The target is the immunity repressor.

Target sequence: MTDEPRSLQIAQRLRGFLYDEGVPAIRLAQALGLSQSKIARRMTGTVALSIDELDVIADILGIRFEWLVTGNGPRFRPTTQD

Starting binder: MSDEEILEKIREKYRALMKSENPNLLFEDVLFQILYLADRISPEAGRKLRKLADEFTAKSDDEYDPEDERKFMARMMKEIEEFAEEKKKRQ

Co-folded model of the target and the binder:
Amino acid sequence: MTDEPRSLQIAQRLRGFLYDEGVPAIRLAQALGLSQSKIARRMTGTVALSIDELDVIADILGIRFEWLVTGNGPRFRPTTQD
Amino acid sequence: MSDEEILEKIREKYRALMKSENPNLLFEDVLFQILYLADRISPEAGRKLRKLADEFTAKSDDEYDPEDERKFMARMMKEIEEFAEEKKKRQ
Repeated sequence: MTDEPRSLQIAQRLRGFLYDEGVPAIRLAQALGLSQSKIARRMTGTVALSIDELDVIADILGIRFEWLVTGNGPRFRPTTQD
Repeated sequence: MSDEEILEKIREKYRALMKSENPNLLFEDVLFQILYLADRISPEAGRKLRKLADEFTAKSDDEYDPEDERKFMARMMKEIEEFAEEKKKRQ
């Protein structure tokens, strides 16, 4: 079944990204200004990451917002500005 | 990357957490990796381990007592090890 809530799908994808890229979880907590318990509850999917929180995450990790939210398309932002 | 390779990396961080005087620094890293692996193993593993994490994280404010963190993480490791072993038996 692939009908898990969107917020949980995002949390699952983000946990996989942190694992794949070796990014320490503290980077997310610091960037979002969240306590240990608050970041944990978002990363479990219990509390949905807000749109603003997702923007911050995508910015600090250099990933595409669409990929973070949907899983579609390339993971990383382009490295060039046209 | 196989589930076994992921589990071994988790074990390494878990051992570091258990030896640390300040497990807070490693807590989220180990937690998030366990949950990542649990979802890979099965929906049942993912649900159970997320529920345990929810119960723990709901109990306190911003800082956990180190002994409570170690107890919780030991429970999470026991559960993920059991789920991983059960999956191996079915293969």

However believable they seem, all structures and binding outcomes here are computed, not measured.

## Design 1

Binder Arg50, in helix 3, touches target Leu8 near the like-charged Arg15, while binder loop residue Tyr64 lies against target Gln36 and Ser37. How does Arg50→Leu/Tyr64→Met compare with the start?

Result: It ranks lower, so the start remains the incumbent. Leu50 touches target Leu8 and Thr44, and Met64 keeps tyrosine's partners, but binder Phe27 loses target Gln36 and binder Leu35 loses target Thr44. These losses may outweigh any relief of charge repulsion.

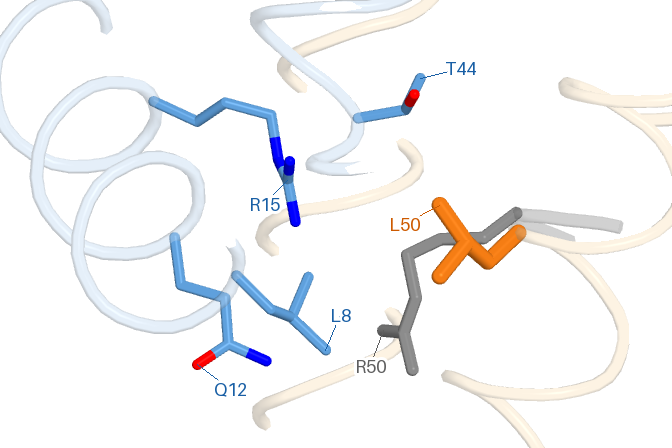
Arg50→Leu, with the old side chain gray, the new one orange, and target Leu8, Gln12, Arg15 and Thr44 blue. Only one of the repeated predictions is pictured each time, with dashes for its possible hydrogen bonds; the text counts only contacts that most of the models share.

## Design 2

Binder Tyr36, in helix 2, rests on target Gly16 and Tyr19; binder Glu69, in helix 4, hydrogen-bonds to target Gln36. What follows from Tyr36→Arg/Glu69→Gln?

Result: The design ranks far lower, with no reliable placement on the target. Arginine may cover the exposed glycine less well than a flat ring and repel target Arg15, though the swap at 69 could contribute.

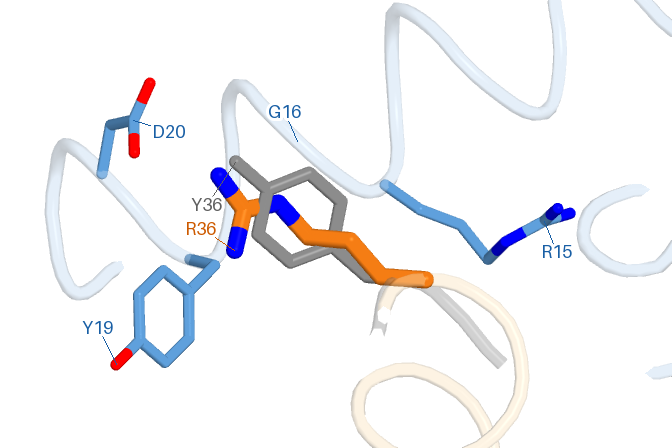
Tyr36→Arg beside target Arg15, Gly16, Tyr19 and Asp20.

## Design 3

Binder Tyr36 covers target Gly16 and Tyr19. In the binder's loop, Asp62 grazes target Gln36 and Ser37, which binder Tyr64 contacts more fully. How does Tyr36→Ile/Asp62→Leu/Tyr64→Trp fare?

Result: It ranks far lower and yields no convincing complex. Removing the ring at 36 is again a plausible cause, but the loop swaps cloud that inference.

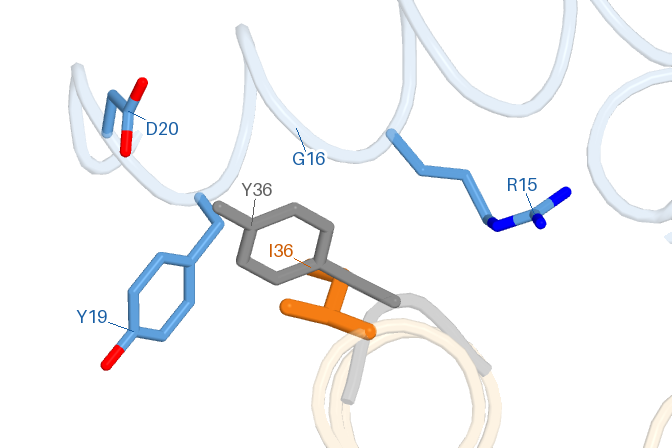
Tyr36→Ile with target Arg15, Gly16, Tyr19 and Asp20.

## Design 4

On binder helix 2, Gln33 touches target Tyr19, while binder Asp39 hydrogen-bonds to target Gln12 and forms a salt bridge with target Arg15. What does Gln33→Met/Asp39→Gln do?

Result: The pair ranks far lower, leaving the binding arrangement uncertain. Neutral glutamine cannot preserve the salt bridge, which may be the main cost.

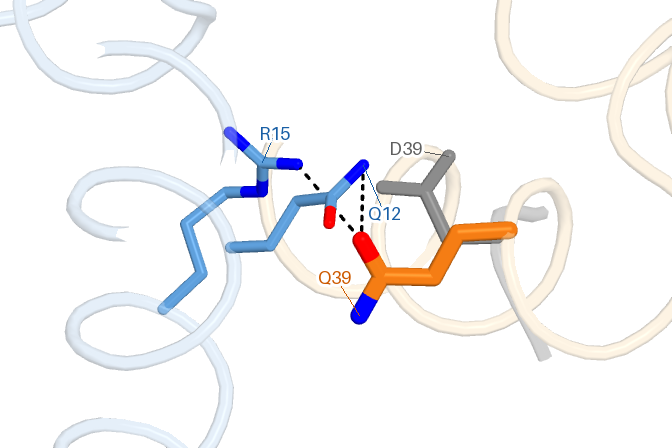
Asp39→Gln near target Gln12 and Arg15.

## Design 5

Binder Thr57, in helix 3, contacts target Arg41; binder Leu25 (helix 2) and Ala58 (helix 3) have no consistent partners. Where does Leu25→Glu/Thr57→Ala/Ala58→Glu rank?

Result: It ranks higher, and all three swaps carry into the new incumbent. Ala57 touches target Ser37 as well as Arg41, Glu58 brushes that arginine, and Glu25 stays off the interface. Binder Phe32 gains target Ile39, and target Thr44 trades its packing with binder Leu35 for Asp54; binder Phe27 loosens from target Gln36. A smaller residue at 57 may allow a closer fit, and an acid near arginine may help, but neither effect is isolated.

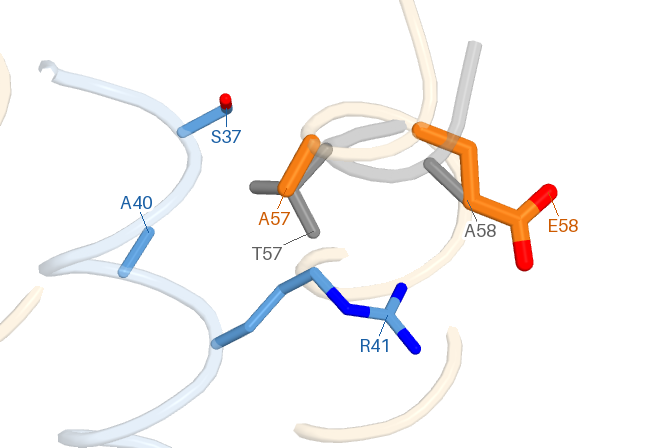
Thr57→Ala/Ala58→Glu beside target Ser37, Ala40 and Arg41.

## Design 6

Binder Glu28, in helix 2, lies against target Gln36 and hydrogen-bonds to it; binder Glu58 just reaches target Arg41. What is the effect of Glu28→His/Glu58→Tyr?

Result: This design ranks lower than the incumbent. His28 adds a bond to the target Gln36 backbone and contact with target Ala40, yet binder Phe32, Asp54 and Ala57 lose packing against target Ile39, Thr44 and Arg41, respectively. Local gains may come at the expense of the wider fit.

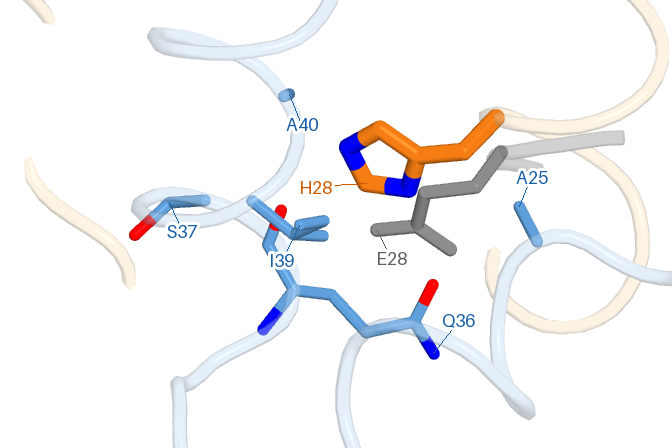
Glu28→His among target Ala25, Gln36, Ser37, Ile39 and Ala40.

## Design 7

Binder Asp29, in helix 2, hydrogen-bonds to the target Ala25 backbone. Binder Gln33 meets target Tyr19, and binder Glu69 bonds to target Gln36. What about Asp29→Asn/Gln33→Glu/Glu69→Ala?

Result: The combination ranks lower. Asn29 and Glu33 preserve the old contacts, but Ala69 does not. Binder Asp54 gains a salt bridge to target Arg41 while losing its bond to target Thr44, and binder Asp39 lets go of target Gln12. The lost hydrogen bonds probably outweigh the gains.

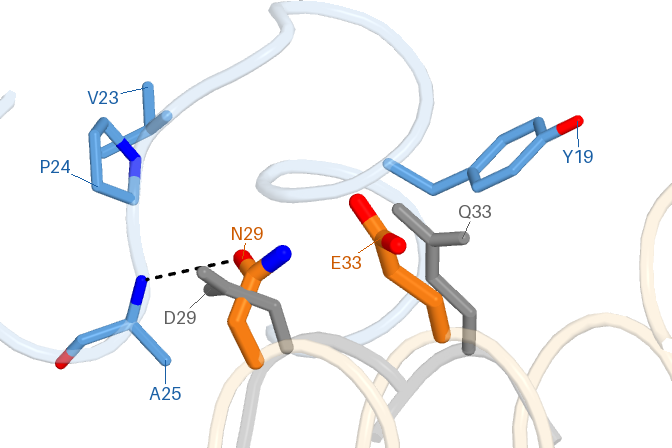
Asp29→Asn/Gln33→Glu with target Tyr19, Val23, Pro24 and Ala25.

## Design 8

Binder Leu35, in helix 2, leans on target Arg15, and binder Ala57 on target Ser37 and Arg41. How does Leu35→His/Ala57→Gly perform?

Result: It ranks far lower, and no dependable complex emerges. Polar histidine may suit the arginine's hydrocarbon stem poorly, while glycine may loosen helix 3.

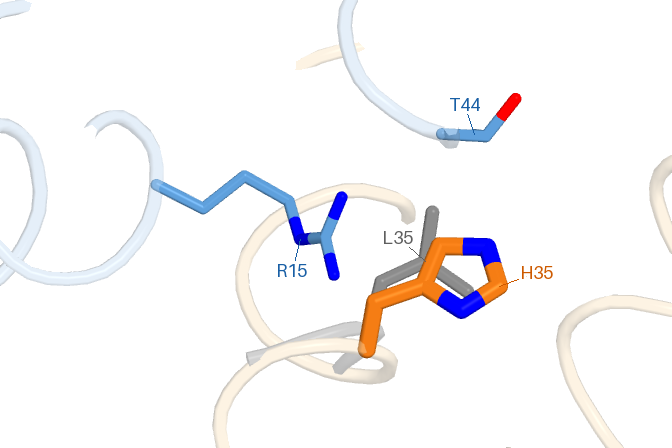
Leu35→His near target Arg15 and Thr44.

## Design 9

Binder Asp39 pairs with target Gln12 and Arg15, whereas binder Lys59, in helix 3, makes no lasting contact. What happens with Asp39→Leu/Lys59→Gln?

Result: The design ranks far lower, its position on the target unresolved. Leucine, like glutamine earlier, removes the charge at 39, strengthening the suspicion that the salt bridge matters.

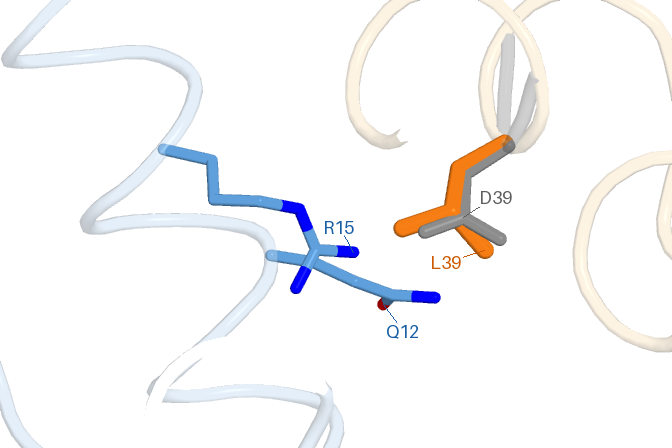
Asp39→Leu, laid onto the earlier design's pose, beside target Gln12 and Arg15.

## Design 10

Binder Glu28 hydrogen-bonds to target Gln36, and binder Ala53, in helix 3, skims target Thr44. Where does Glu28→Ser/Ala53→Leu land?

Result: It ranks far lower, without a trustworthy binding geometry. Serine may be too short to reach the glutamine, or leucine too bulky beside the threonine.

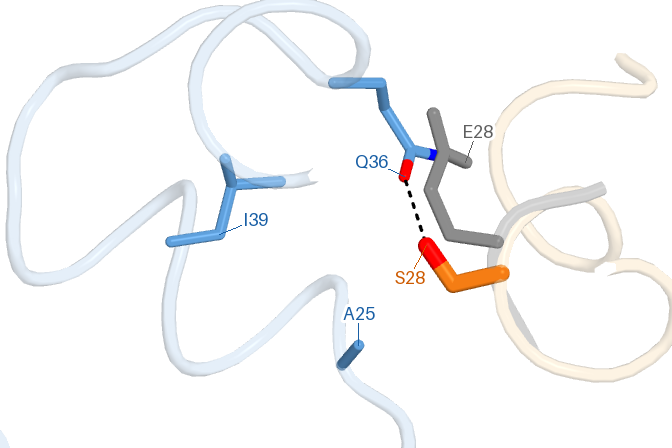
Glu28→Ser with target Ala25, Gln36 and Ile39.

## Design 11

Binder Phe32, in helix 2, nestles among target Arg15, Ala25, Ile39, Ala40 and Met43, while binder Gln33 touches target Tyr19. What comes of Phe32→Ile/Gln33→Asn?

Result: These swaps rank far lower, and the binder cannot be placed reliably. Isoleucine probably underfills the largely nonpolar pocket, although shortening residue 33 may also hurt.

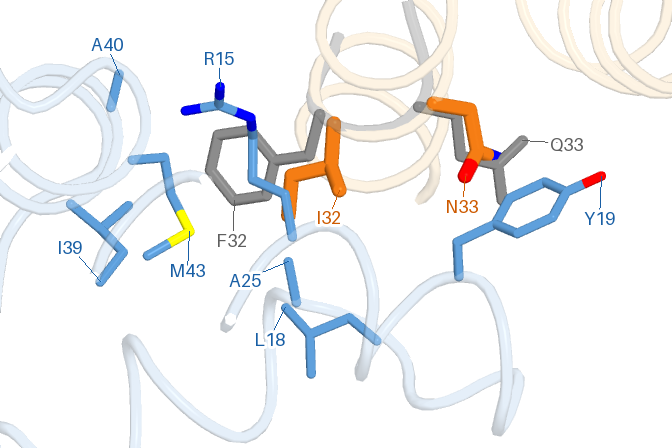
Phe32→Ile/Gln33→Asn amid target Arg15, Leu18, Tyr19, Ala25, Ile39, Ala40 and Met43.

## Design 12

Binder Ile6, in helix 1, contacts target Tyr19; binder Ala53 and Glu58 lightly touch target Thr44 and Arg41, respectively. How does Ile6→Glu/Ala53→Glu/Glu58→Arg compare?

Result: It ranks far lower, with no clear bound arrangement. Arg58 could repel target Arg41, and charges at two formerly nonpolar positions could disturb packing.

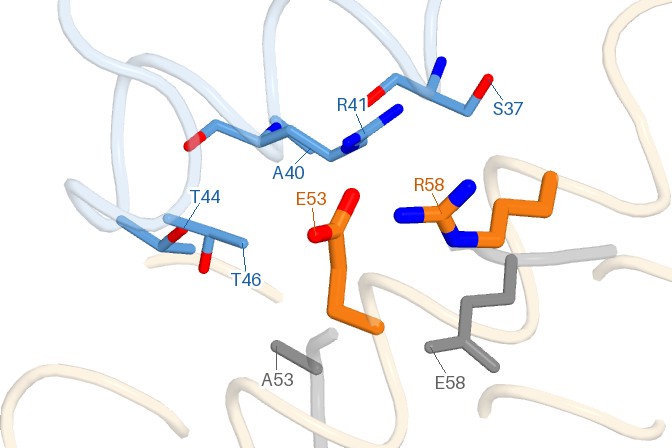
Ala53→Glu/Glu58→Arg near target Ser37, Ala40, Arg41, Thr44 and Thr46.

## Design 13

Binder Phe27, in helix 2, now only grazes target Gln36, and binder Asp29 bonds to the target Ala25 backbone. What does Phe27→Thr/Asp29→Trp bring?

Result: The pair ranks far lower and gives no credible complex. Tryptophan may crowd the target backbone, and losing Phe27 may weaken the binder's own packing.

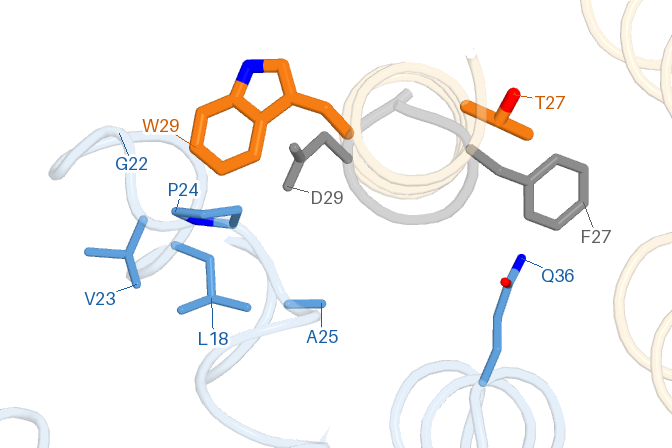
Phe27→Thr/Asp29→Trp with target Leu18, Gly22, Val23, Pro24, Ala25 and Gln36.

## Design 14

Binder Phe27 brushes target Gln36, while binder Arg50 lies against target Leu8 and Thr44, near Arg15. How does Phe27→Tyr/Arg50→Lys fare?

Result: Although both swaps are conservative, the design ranks far lower, with no settled placement. The contacts do not explain so large a drop.

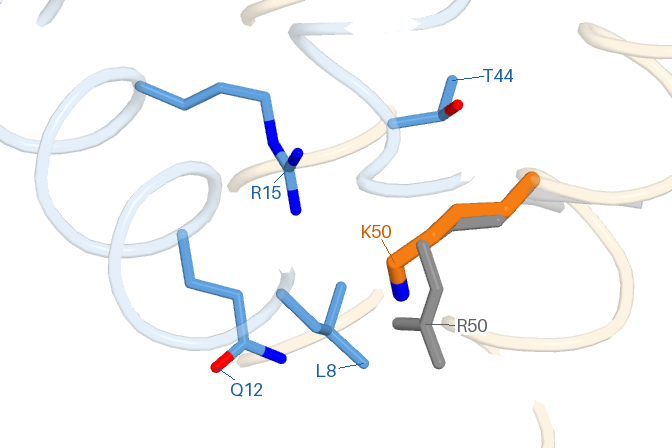
Arg50→Lys beside target Leu8, Gln12, Arg15 and Thr44.

## Design 15

Binder Asp29 bonds to the target Ala25 backbone, and binder Tyr64 now makes only faint contact with target Gln36. What follows from Asp29→Ser/Tyr64→Phe?

Result: This design ranks far higher and becomes the incumbent. Ser29 keeps the backbone bond. Phe64 settles against target Gln36 and Ser37, its backbone bonding to that glutamine. Target Tyr19 exchanges binder Met1 and Ile6 for Leu37, the backbone of binder Ala57 bonds to target Ser37, and binder Glu58 presses against target Arg41. A compact polar residue at 29 and a ring without its hydroxyl at 64 may permit closer seating, though their contributions cannot be separated.

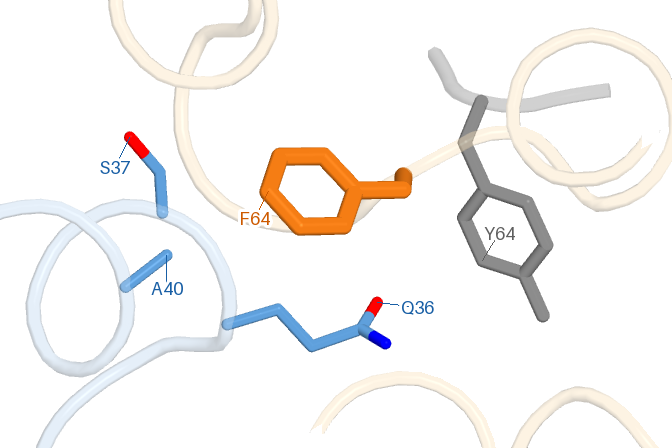
Tyr64→Phe near target Gln36, Ser37 and Ala40.

## Design 16

In helix 2, binder Asn24 hydrogen-bonds to target Gln36 and binder Leu37 touches target Tyr19. In helix 3, binder Asp54 bridges to target Arg41 and bonds to target Thr46. Where does Asn24→Leu/Leu37→Ile/Asp54→Glu rank?

Result: It ranks far lower, with no reliable complex. Leucine lacks asparagine's hydrogen-bonding group, and glutamate may overreach aspartate's partners, but any of the swaps could be responsible.

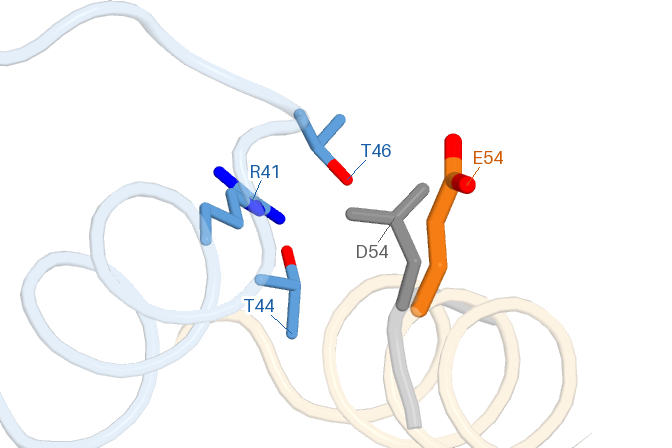
Asp54→Glu with target Arg41, Thr44 and Thr46.

## What the predictions favor

Design 15 is the overall best, ranking far higher than the start and carrying Leu25→Glu/Asp29→Ser/Thr57→Ala/Ala58→Glu/Tyr64→Phe.

Final binder: MSDEEILEKIREKYRALMKSENPNELFESVLFQILYLADRISPEAGRKLRKLADEFAEKSDDEFDPEDERKFMARMMKEIEEFAEEKKKRQ

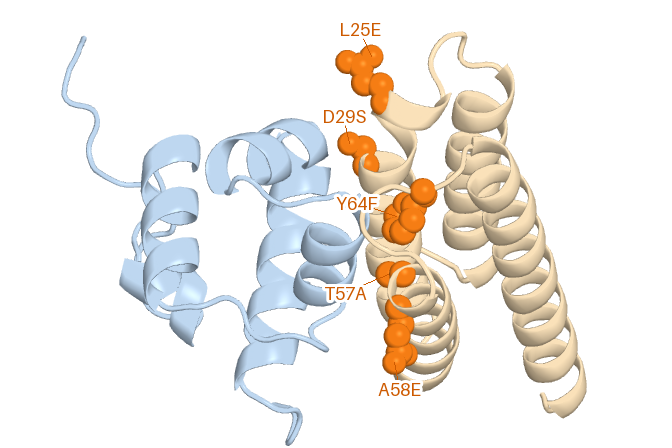
The final complex, with the target pale blue, the binder pale orange and side chains that differ from the start as orange spheres.

Because every design combines swaps, preferences at single positions remain inferences. On binder helix 2, the predictions favor aromatic Phe32 in the pocket around target Ile39 and Met43, and Tyr36 over target Gly16 and Tyr19. They also favor nonpolar Leu35 and acidic Asp39 on the binder beside target Arg15, and a small hydrogen-bonding residue at binder position 29 facing the target Ala25 backbone.

On binder helix 3, they favor a small alanine at 57, with acids at 54 and 58 near target Arg41. Target Gln36 draws hydrogen bonds from binder Asn24, Glu28 and Glu69, while the binder loop from Asp62 to Phe64 supplies backbone bonds and an aromatic ring alongside it.

The predictions weigh against designs that remove the rings at binder positions 32 or 36, neutralize 39, enlarge 29 or 53, or put positive charge at 58. Even conservative swaps warrant caution, since a similar side chain need not preserve the modelled fit.